# Tuning a nanobody against the toxin RelE

The target, addiction module toxin RelE from Candidatus Woesebacteria (possibly a single domain of it): MEVVVTPQAKKQIKKLSKVTQILIVEKLKKLELGILVNFQKLSGYKGAFRVRVGNYRIVYRLLKGKAYVVLVGHRKEIYLLLRKLLG

The starting nanobody: QVQLVESGGGLVQAGGSLRLSCAASGSIGSIDAYGWYRQAPGKQRDFLAVINDDGDTIYADSVKGRFTISRDNAKNTAYLQMNSLKVEDTAVYYCAATLDSDRSKDYWGQGTQVTVSS

Here is the predicted structure of the unmutated complex.
Amino acid sequence: MEVVVTPQAKKQIKKLSKVTQILIVEKLKKLELGILVNFQKLSGYKGAFRVRVGNYRIVYRLLKGKAYVVLVGHRKEIYLLLRKLLG
Amino acid sequence: QVQLVESGGGLVQAGGSLRLSCAASGSIGSIDAYGWYRQAPGKQRDFLAVINDDGDTIYADSVKGRFTISRDNAKNTAYLQMNSLKVEDTAVYYCAATLDSDRSKDYWGQGTQVTVSS
Repeated sequence: MEVVVTPQAKKQIKKLSKVTQILIVEKLKKLELGILVNFQKLSGYKGAFRVRVGNYRIVYRLLKGKAYVVLVGHRKEIYLLLRKLLG
Repeated sequence: QVQLVESGGGLVQAGGSLRLSCAASGSIGSIDAYGWYRQAPGKQRDFLAVINDDGDTIYADSVKGRFTISRDNAKNTAYLQMNSLKVEDTAVYYCAATLDSDRSKDYWGQGTQVTVSS
């Protein structure tokens, strides 16, 4: 499955430490290969999913056969970011 | 101030094993993740392994199956068990850590030399 990282999510990843970026990128590779197993569907947001990476979360949407990574953030911040983005 | 100190490096015969340690000290709070890297003379620093707070691990293909990263959160220490060592594993080995309190940056140790003789 093609994975598309939005400009906002790319900026969020680039702010993270190098060690953390490695962890995030590996989860995105698993999503691209279709072997990611620890995702969770987000209640109240159609077609949106959350992946846990330690204390971090990746939020993506499935649209037209692609996964659009829309948010990457710390678990303490992700709820507020999600509300701000999706509404 | 945060400090990482690597130990356990040294000279070992090819086929042998070493265990590296990385002790974190100072105003560290909680550690999100540890990483191990290495740098041979004249080469770029190469990623080897990462472990997060949940115990998830990632390994570079060059060491997968031979190296194992682990952590002891009570001691603020990470480990790298290196088995089946090859001459090509000769390098300075560096530990890195990401703190929950400062998510934008890694802290690095000064490194420990590993030399594998044939």

The site centers on a target helix carrying the nonpolar V19, I22 and L23, with S17 and K18 at its start and E26 and K27 farther along. Beside it lies a more polar region that includes R52, N55, Y56, H74, K76 and E77. The nanobody's CDR2 and framework cover the nonpolar patch, CDR1 meets N55 and Y56, and CDR3 reaches from the start of the helix to E77.

All structures and binding effects here, however believable, are computed rather than measured. Numbering is sequential along each chain, not by an antibody scheme. Every change is made in the binder, on the best design so far, called the parent.

## 1. What does G35->S do?

G35->S is predicted to destabilize the complex severely. In the parent, G35 of CDR1 just grazes target V19, and the mutant cannot be placed reliably on the target. There may be little room for a side chain here.

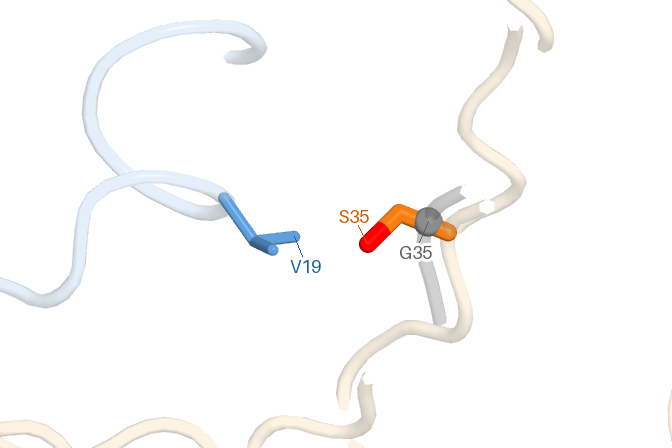
G35->S near target V19, with the old residue in gray, the new side chain in orange and target residues in blue. These views use one predicted model apiece and draw its polar contacts as dashes; some don't hold up in repeat predictions, and the text doesn't count them.

## 2. How does D32->L fare?

This change is predicted to be damaging. D32 in CDR1 hydrogen-bonds to target N55 and Y56, whereas leucine only rests against Y56. A bulkier, nonpolar group probably fits this polar edge poorly.

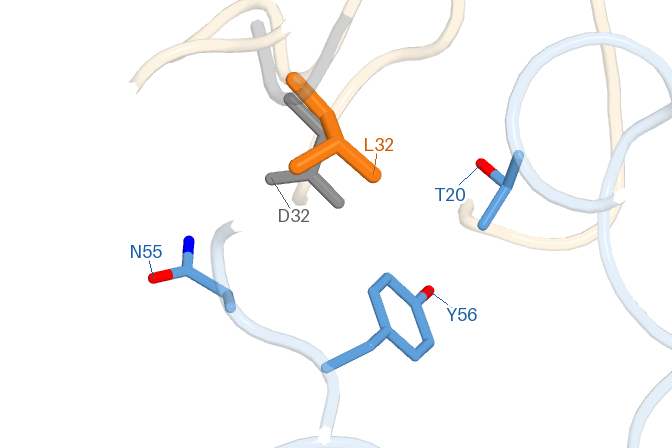
D32->L with target T20, N55 and Y56.

## 3. What follows from D100->L?

D100->L is predicted to destabilize the complex. The CDR3 aspartate makes a hydrogen bond to target H74 and a salt bridge to K76. Leucine can form neither, which may be why the mutant has no dependable binding pose.

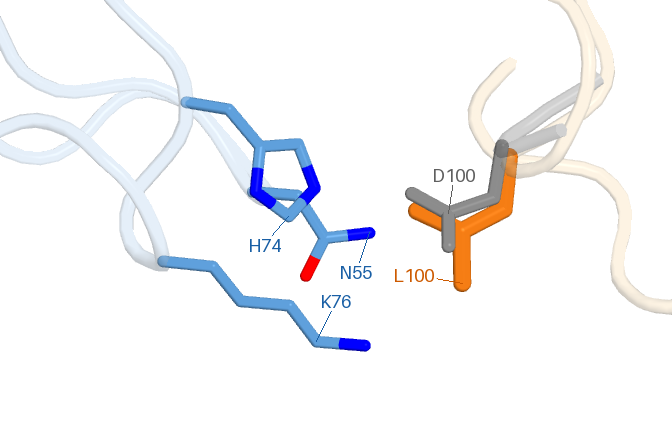
D100->L with target N55, H74 and K76.

## 4. What is the effect of K105->W?

The change is predicted to be highly damaging. K105 in CDR3 only brushes target S17, yet with tryptophan no convincing complex emerges. So slight a contact cannot explain the result, though the large ring may crowd the start of the helix.

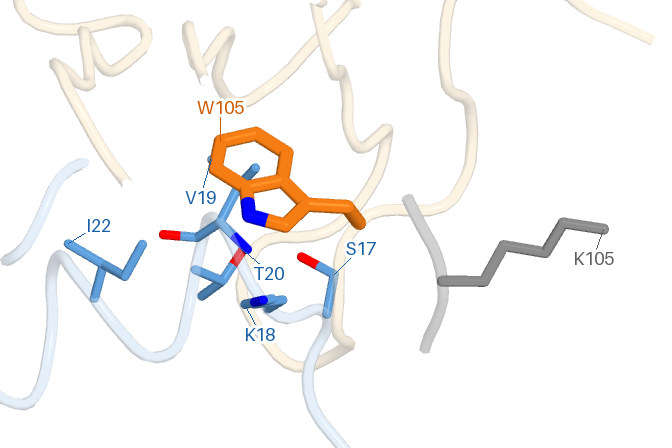
K105->W laid onto the parent's pose, with target S17, K18, V19, T20 and I22.

## 5. What happens with G35->E?

G35->E is predicted to destabilize the complex greatly. As with serine, glycine's light touch on target V19 gives way to an uncertain pose. Since both a small neutral and a long charged side chain fare badly, lack of space is a likely cause.

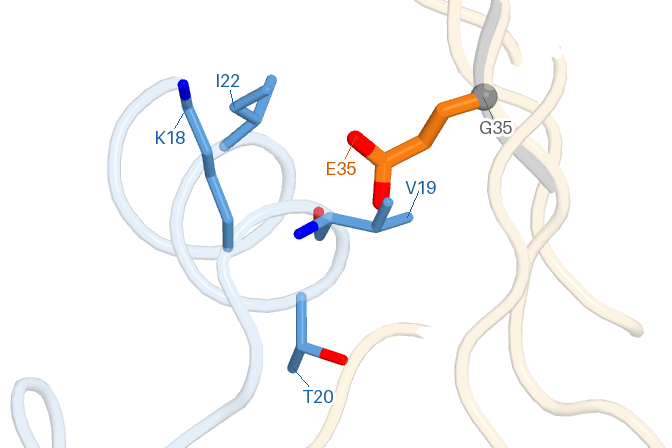
G35->E laid onto the parent's pose, with target K18, V19, T20 and I22.

## 6. How does the complex respond to T98->D?

This substitution is predicted to be very damaging. T98 in CDR3 lies against target S17 and hydrogen-bonds to it, while the mutant finds no settled position. Aspartate lacks threonine's hydroxyl and methyl groups, and its charge may be unwelcome where binder D106 already engages S17.

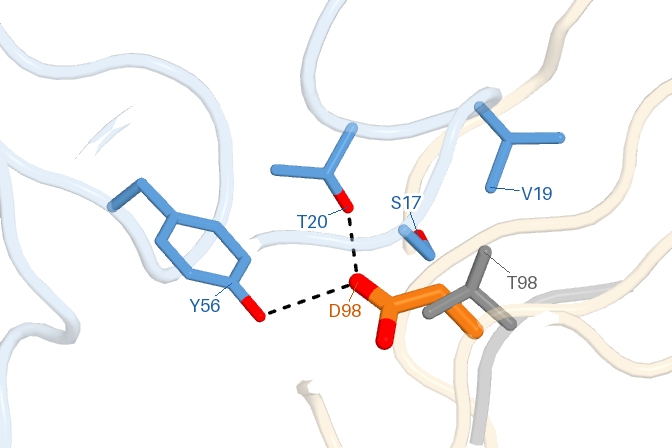
T98->D with target S17, V19, T20 and Y56.

## 7. What does D106->E do?

D106->E is predicted to be damaging. D106 in CDR3 hydrogen-bonds to target S17 and to the backbone of K18 and V19, a natural role for a carboxylate at the start of a helix. Glutamate keeps the backbone bonds and the packing but loses the bond to S17. New contacts elsewhere, including binder Y37 against target V19, do not compensate, suggesting that side-chain length matters here.

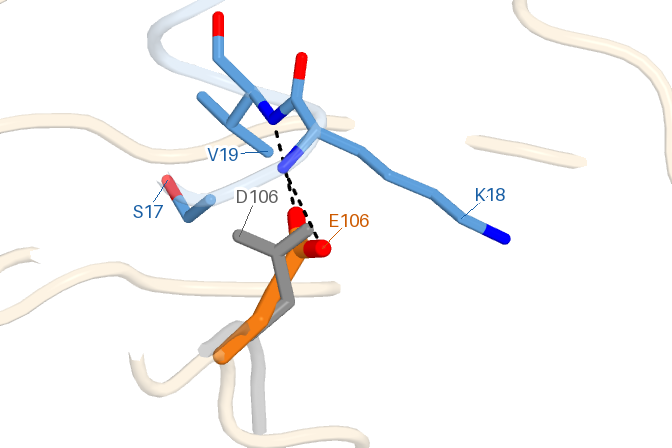
D106->E with target S17, K18 and V19.

## 8. How does S104->W fare?

Tryptophan is predicted to be tolerated, with no clear gain, so the parent stays. S104 in CDR3 skims target K15, L16 and S17, and the new ring leans on K15. The position probably lies at the rim, where there is room but packing adds little.

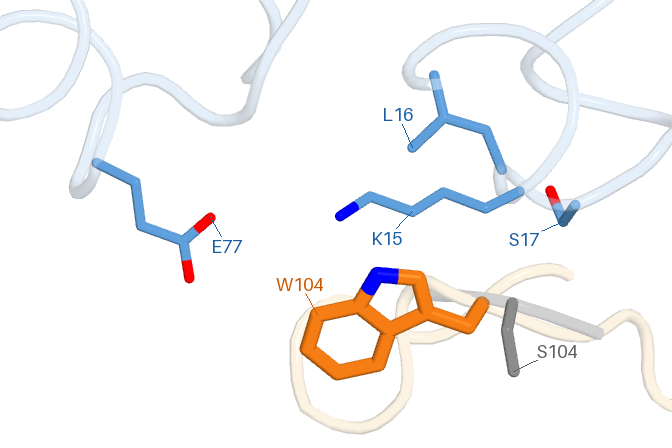
S104->W with target K15, L16, S17 and E77.

## 9. What comes of D32->S?

D32->S is predicted to leave stability about the same and is not kept. Serine gives up the hydrogen bonds to target N55 and Y56, while binder D54 gains one to the target G54 backbone and binder D100 gains one to N55. The aspartate's bonds thus seem replaceable, which points to bulk or nonpolar character as leucine's problem.

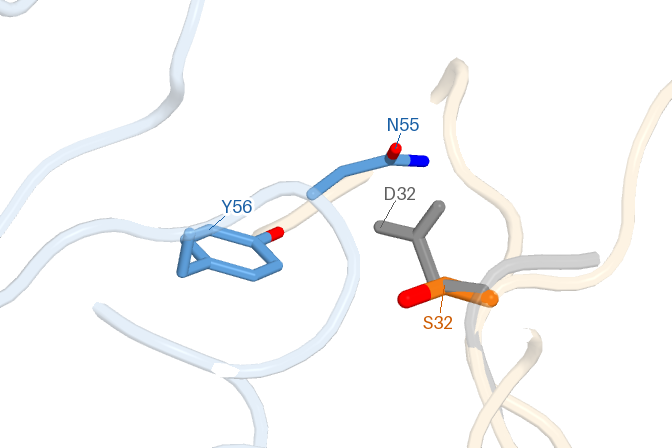
D32->S with target N55 and Y56.

## 10. What is the effect of D56->E?

D56->E is predicted to stabilize the complex. Binder D56, in CDR2, has no lasting contact with the target, but glutamate forms a salt bridge with target K27. The extra methylene plausibly brings the charge within reach. This mutant becomes the parent.

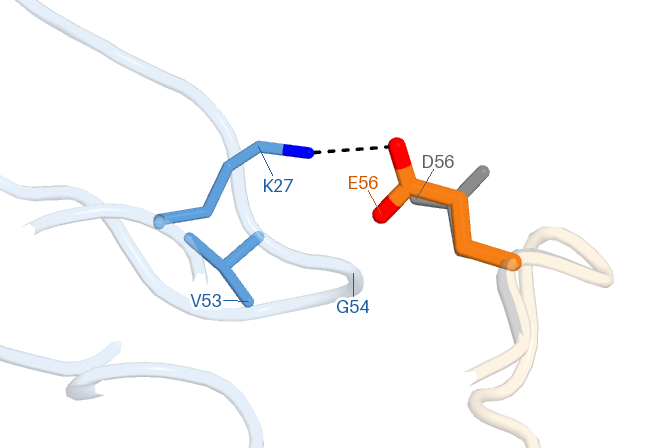
D56->E with target K27, V53 and G54.

## 11. What happens with R103->L?

The change is predicted to be severely damaging. R103 in CDR3 lies against target H74, forms a salt bridge with E77 and shares a backbone-to-backbone hydrogen bond with S17. The mutant has no reliable pose. Leucine could still offer its backbone, so the loss probably reflects arginine's reach and charge.

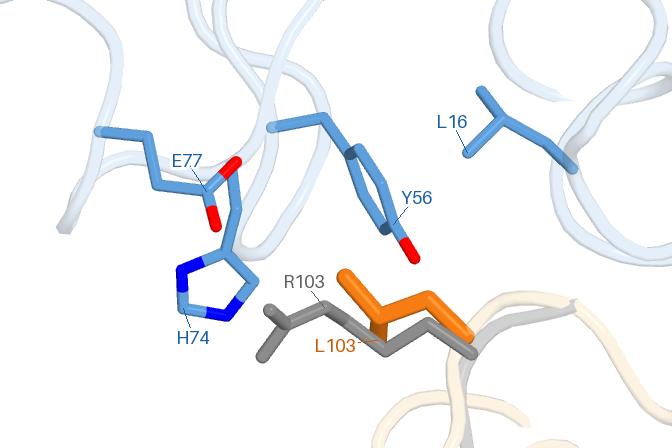
R103->L with target L16, Y56, H74 and E77.

## 12. How does N52->L fare?

N52->L is predicted to destabilize the complex sharply. N52 in CDR2 sits against target L23, yet offering that nonpolar partner a leucine leaves the binding geometry unresolved. The contacts do not explain this; asparagine may help shape its own loop.

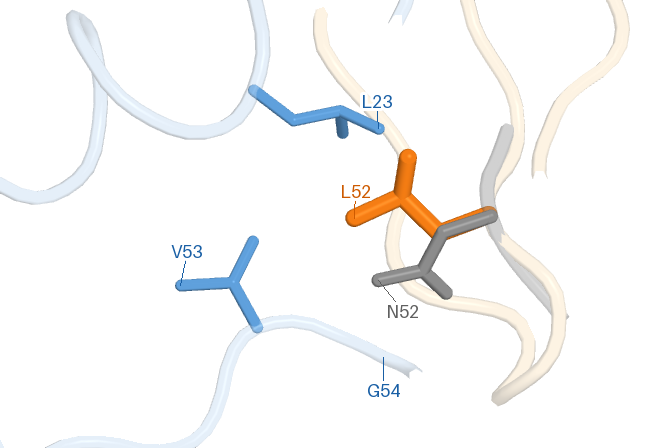
N52->L laid onto the parent's pose, with target L23, V53 and G54.

## 13. What follows from S104->D?

This change is predicted to be tolerated without benefit and is not carried forward. Like serine, aspartate only grazes target K15, L16 and S17, while binder D106 stops packing against target K18. Position 104 appears to accept both bulk and negative charge.

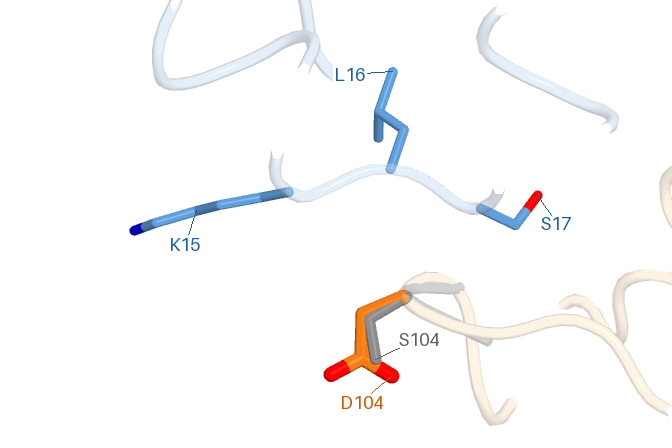
S104->D with target K15, L16 and S17.

## 14. What does I58->R do?

I58->R is predicted to be damaging. In the parent, I58 of CDR2 touches target L23 and E26. Arginine meets I22 and E26 and adds a salt bridge to E26, but it leaves L23 and brings positive charge near target K29. That repulsion and the altered packing may outweigh the new ion pair.

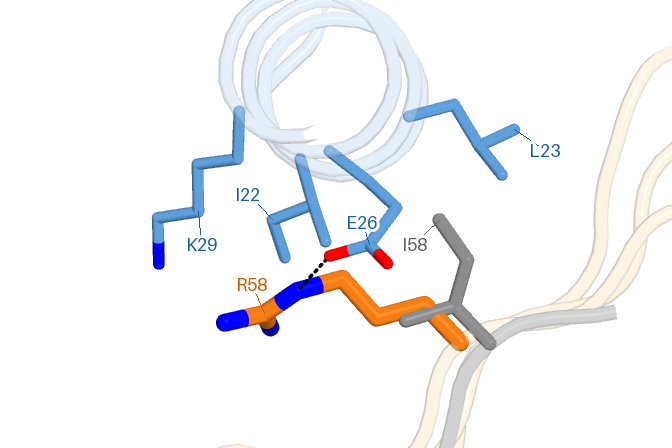
I58->R with target I22, L23, E26 and K29.

## 15. What comes of D32->H?

Histidine here is predicted to destabilize the complex. It trades the hydrogen bonds to target N55 and Y56 for packing against L23 and Y56, and binder D100 picks up a bond to N55. Serine loses the same bonds at no clear cost, so size is the likelier fault, as with leucine.

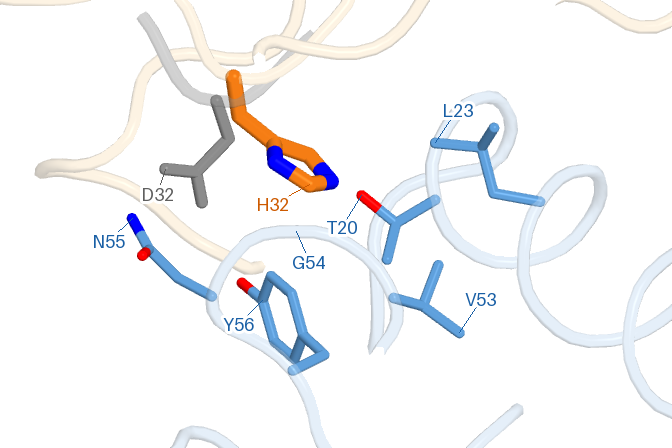
D32->H with target T20, L23, V53, G54, N55 and Y56.

## 16. How does the complex respond to D53->G?

D53->G is predicted to be advantageous. Binder D53, in CDR2, hydrogen-bonds to target N55, whereas glycine makes no persistent contact. Binder D32 also loses its bond to target Y56, and D106 its packing against target K18. These losses do not explain the gain; glycine may relax the loop or ease repulsion among its acidic residues. The new parent carries D56->E and D53->G.

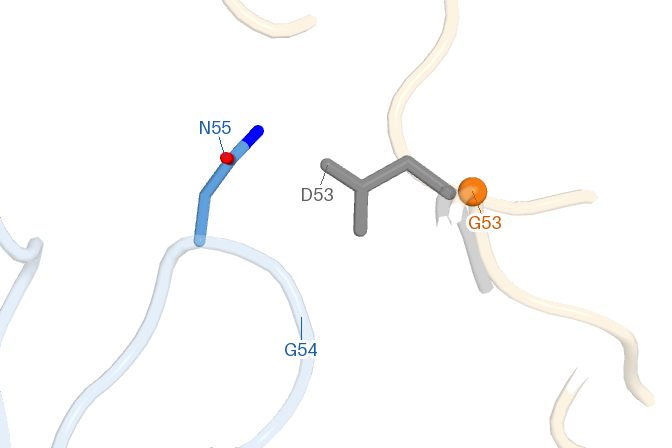
D53->G with target G54 and N55.

## 17. What is the effect of I58->V?

I58->V is predicted to stabilize the complex greatly. Valine touches target I22, L23 and E26, just as isoleucine does in the current parent, and binder V50 now reaches I22 too. Removing one carbon may let this surface settle more closely on the helix. The change joins the parent.

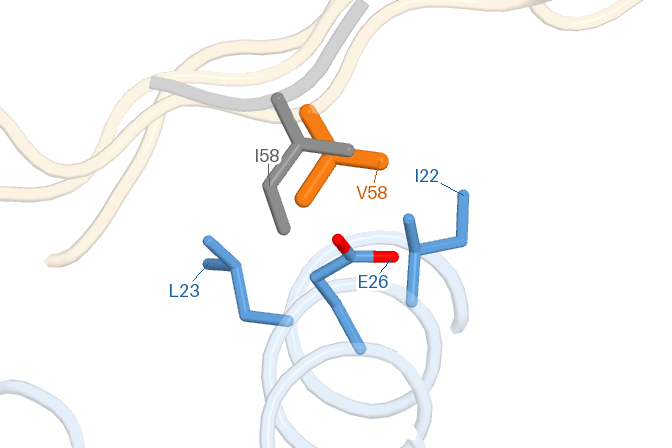
I58->V with target I22, L23 and E26.

## 18. What happens with D106->R?

The change is predicted to be highly damaging. Aspartate's hydrogen bonds to target S17 and the backbone of K18 and V19 disappear, along with its packing against V19, and arginine merely lies against K18. A positive group is probably a poor match for the exposed backbone NH groups at the start of a helix.

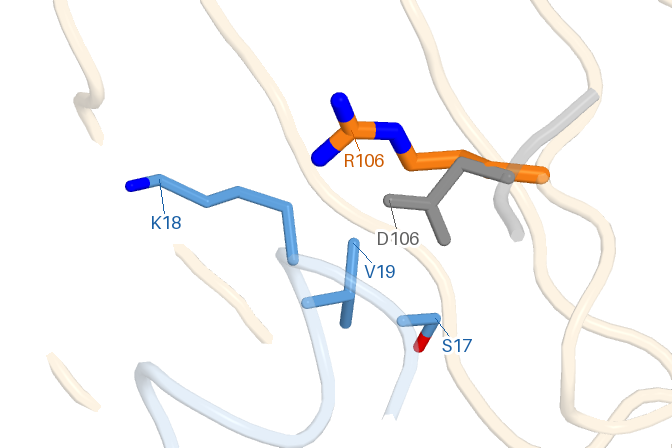
D106->R with target S17, K18 and V19.

## What RelE wants from a binder

The best design combines D53->G, D56->E and I58->V, and is predicted to form a far more stable complex than the starting nanobody, with a confidently modelled interface.

Its sequence: QVQLVESGGGLVQAGGSLRLSCAASGSIGSIDAYGWYRQAPGKQRDFLAVINGDGETVYADSVKGRFTISRDNAKNTAYLQMNSLKVEDTAVYYCAATLDSDRSKDYWGQGTQVTVSS

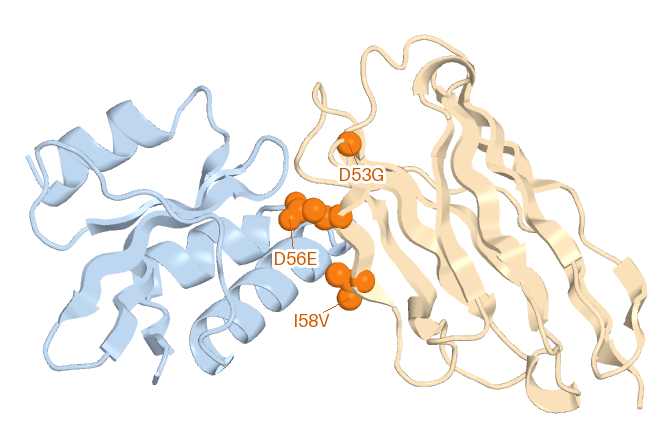
The final complex, with the target in pale blue, the binder in pale orange and the changed side chains as orange spheres.

The predictions favor a closely fitting, mostly nonpolar surface over target V19, I22 and L23, supplied by binder F47, V50, N52 and V58. Valine is preferred to isoleucine or arginine at 58. Around this patch, they favor acidic groups that reach their partners: binder D54 for target R52, and the longer E56 for target K27. Glycine is preferred to aspartate at binder position 53.

In CDR3, the predictions favor the hydroxyl of T98 and the short carboxylate of D106 at the start of the target helix, with D100 bonding to target H74 and R103 pairing with target E77. Binder position 104 is permissive, and 32 accepts a small polar residue.

They disfavor a side chain at binder position 35, bulk at 32 or 105, leucine at 52, 100 or 103, aspartate at 98, and a longer or positive residue at 106.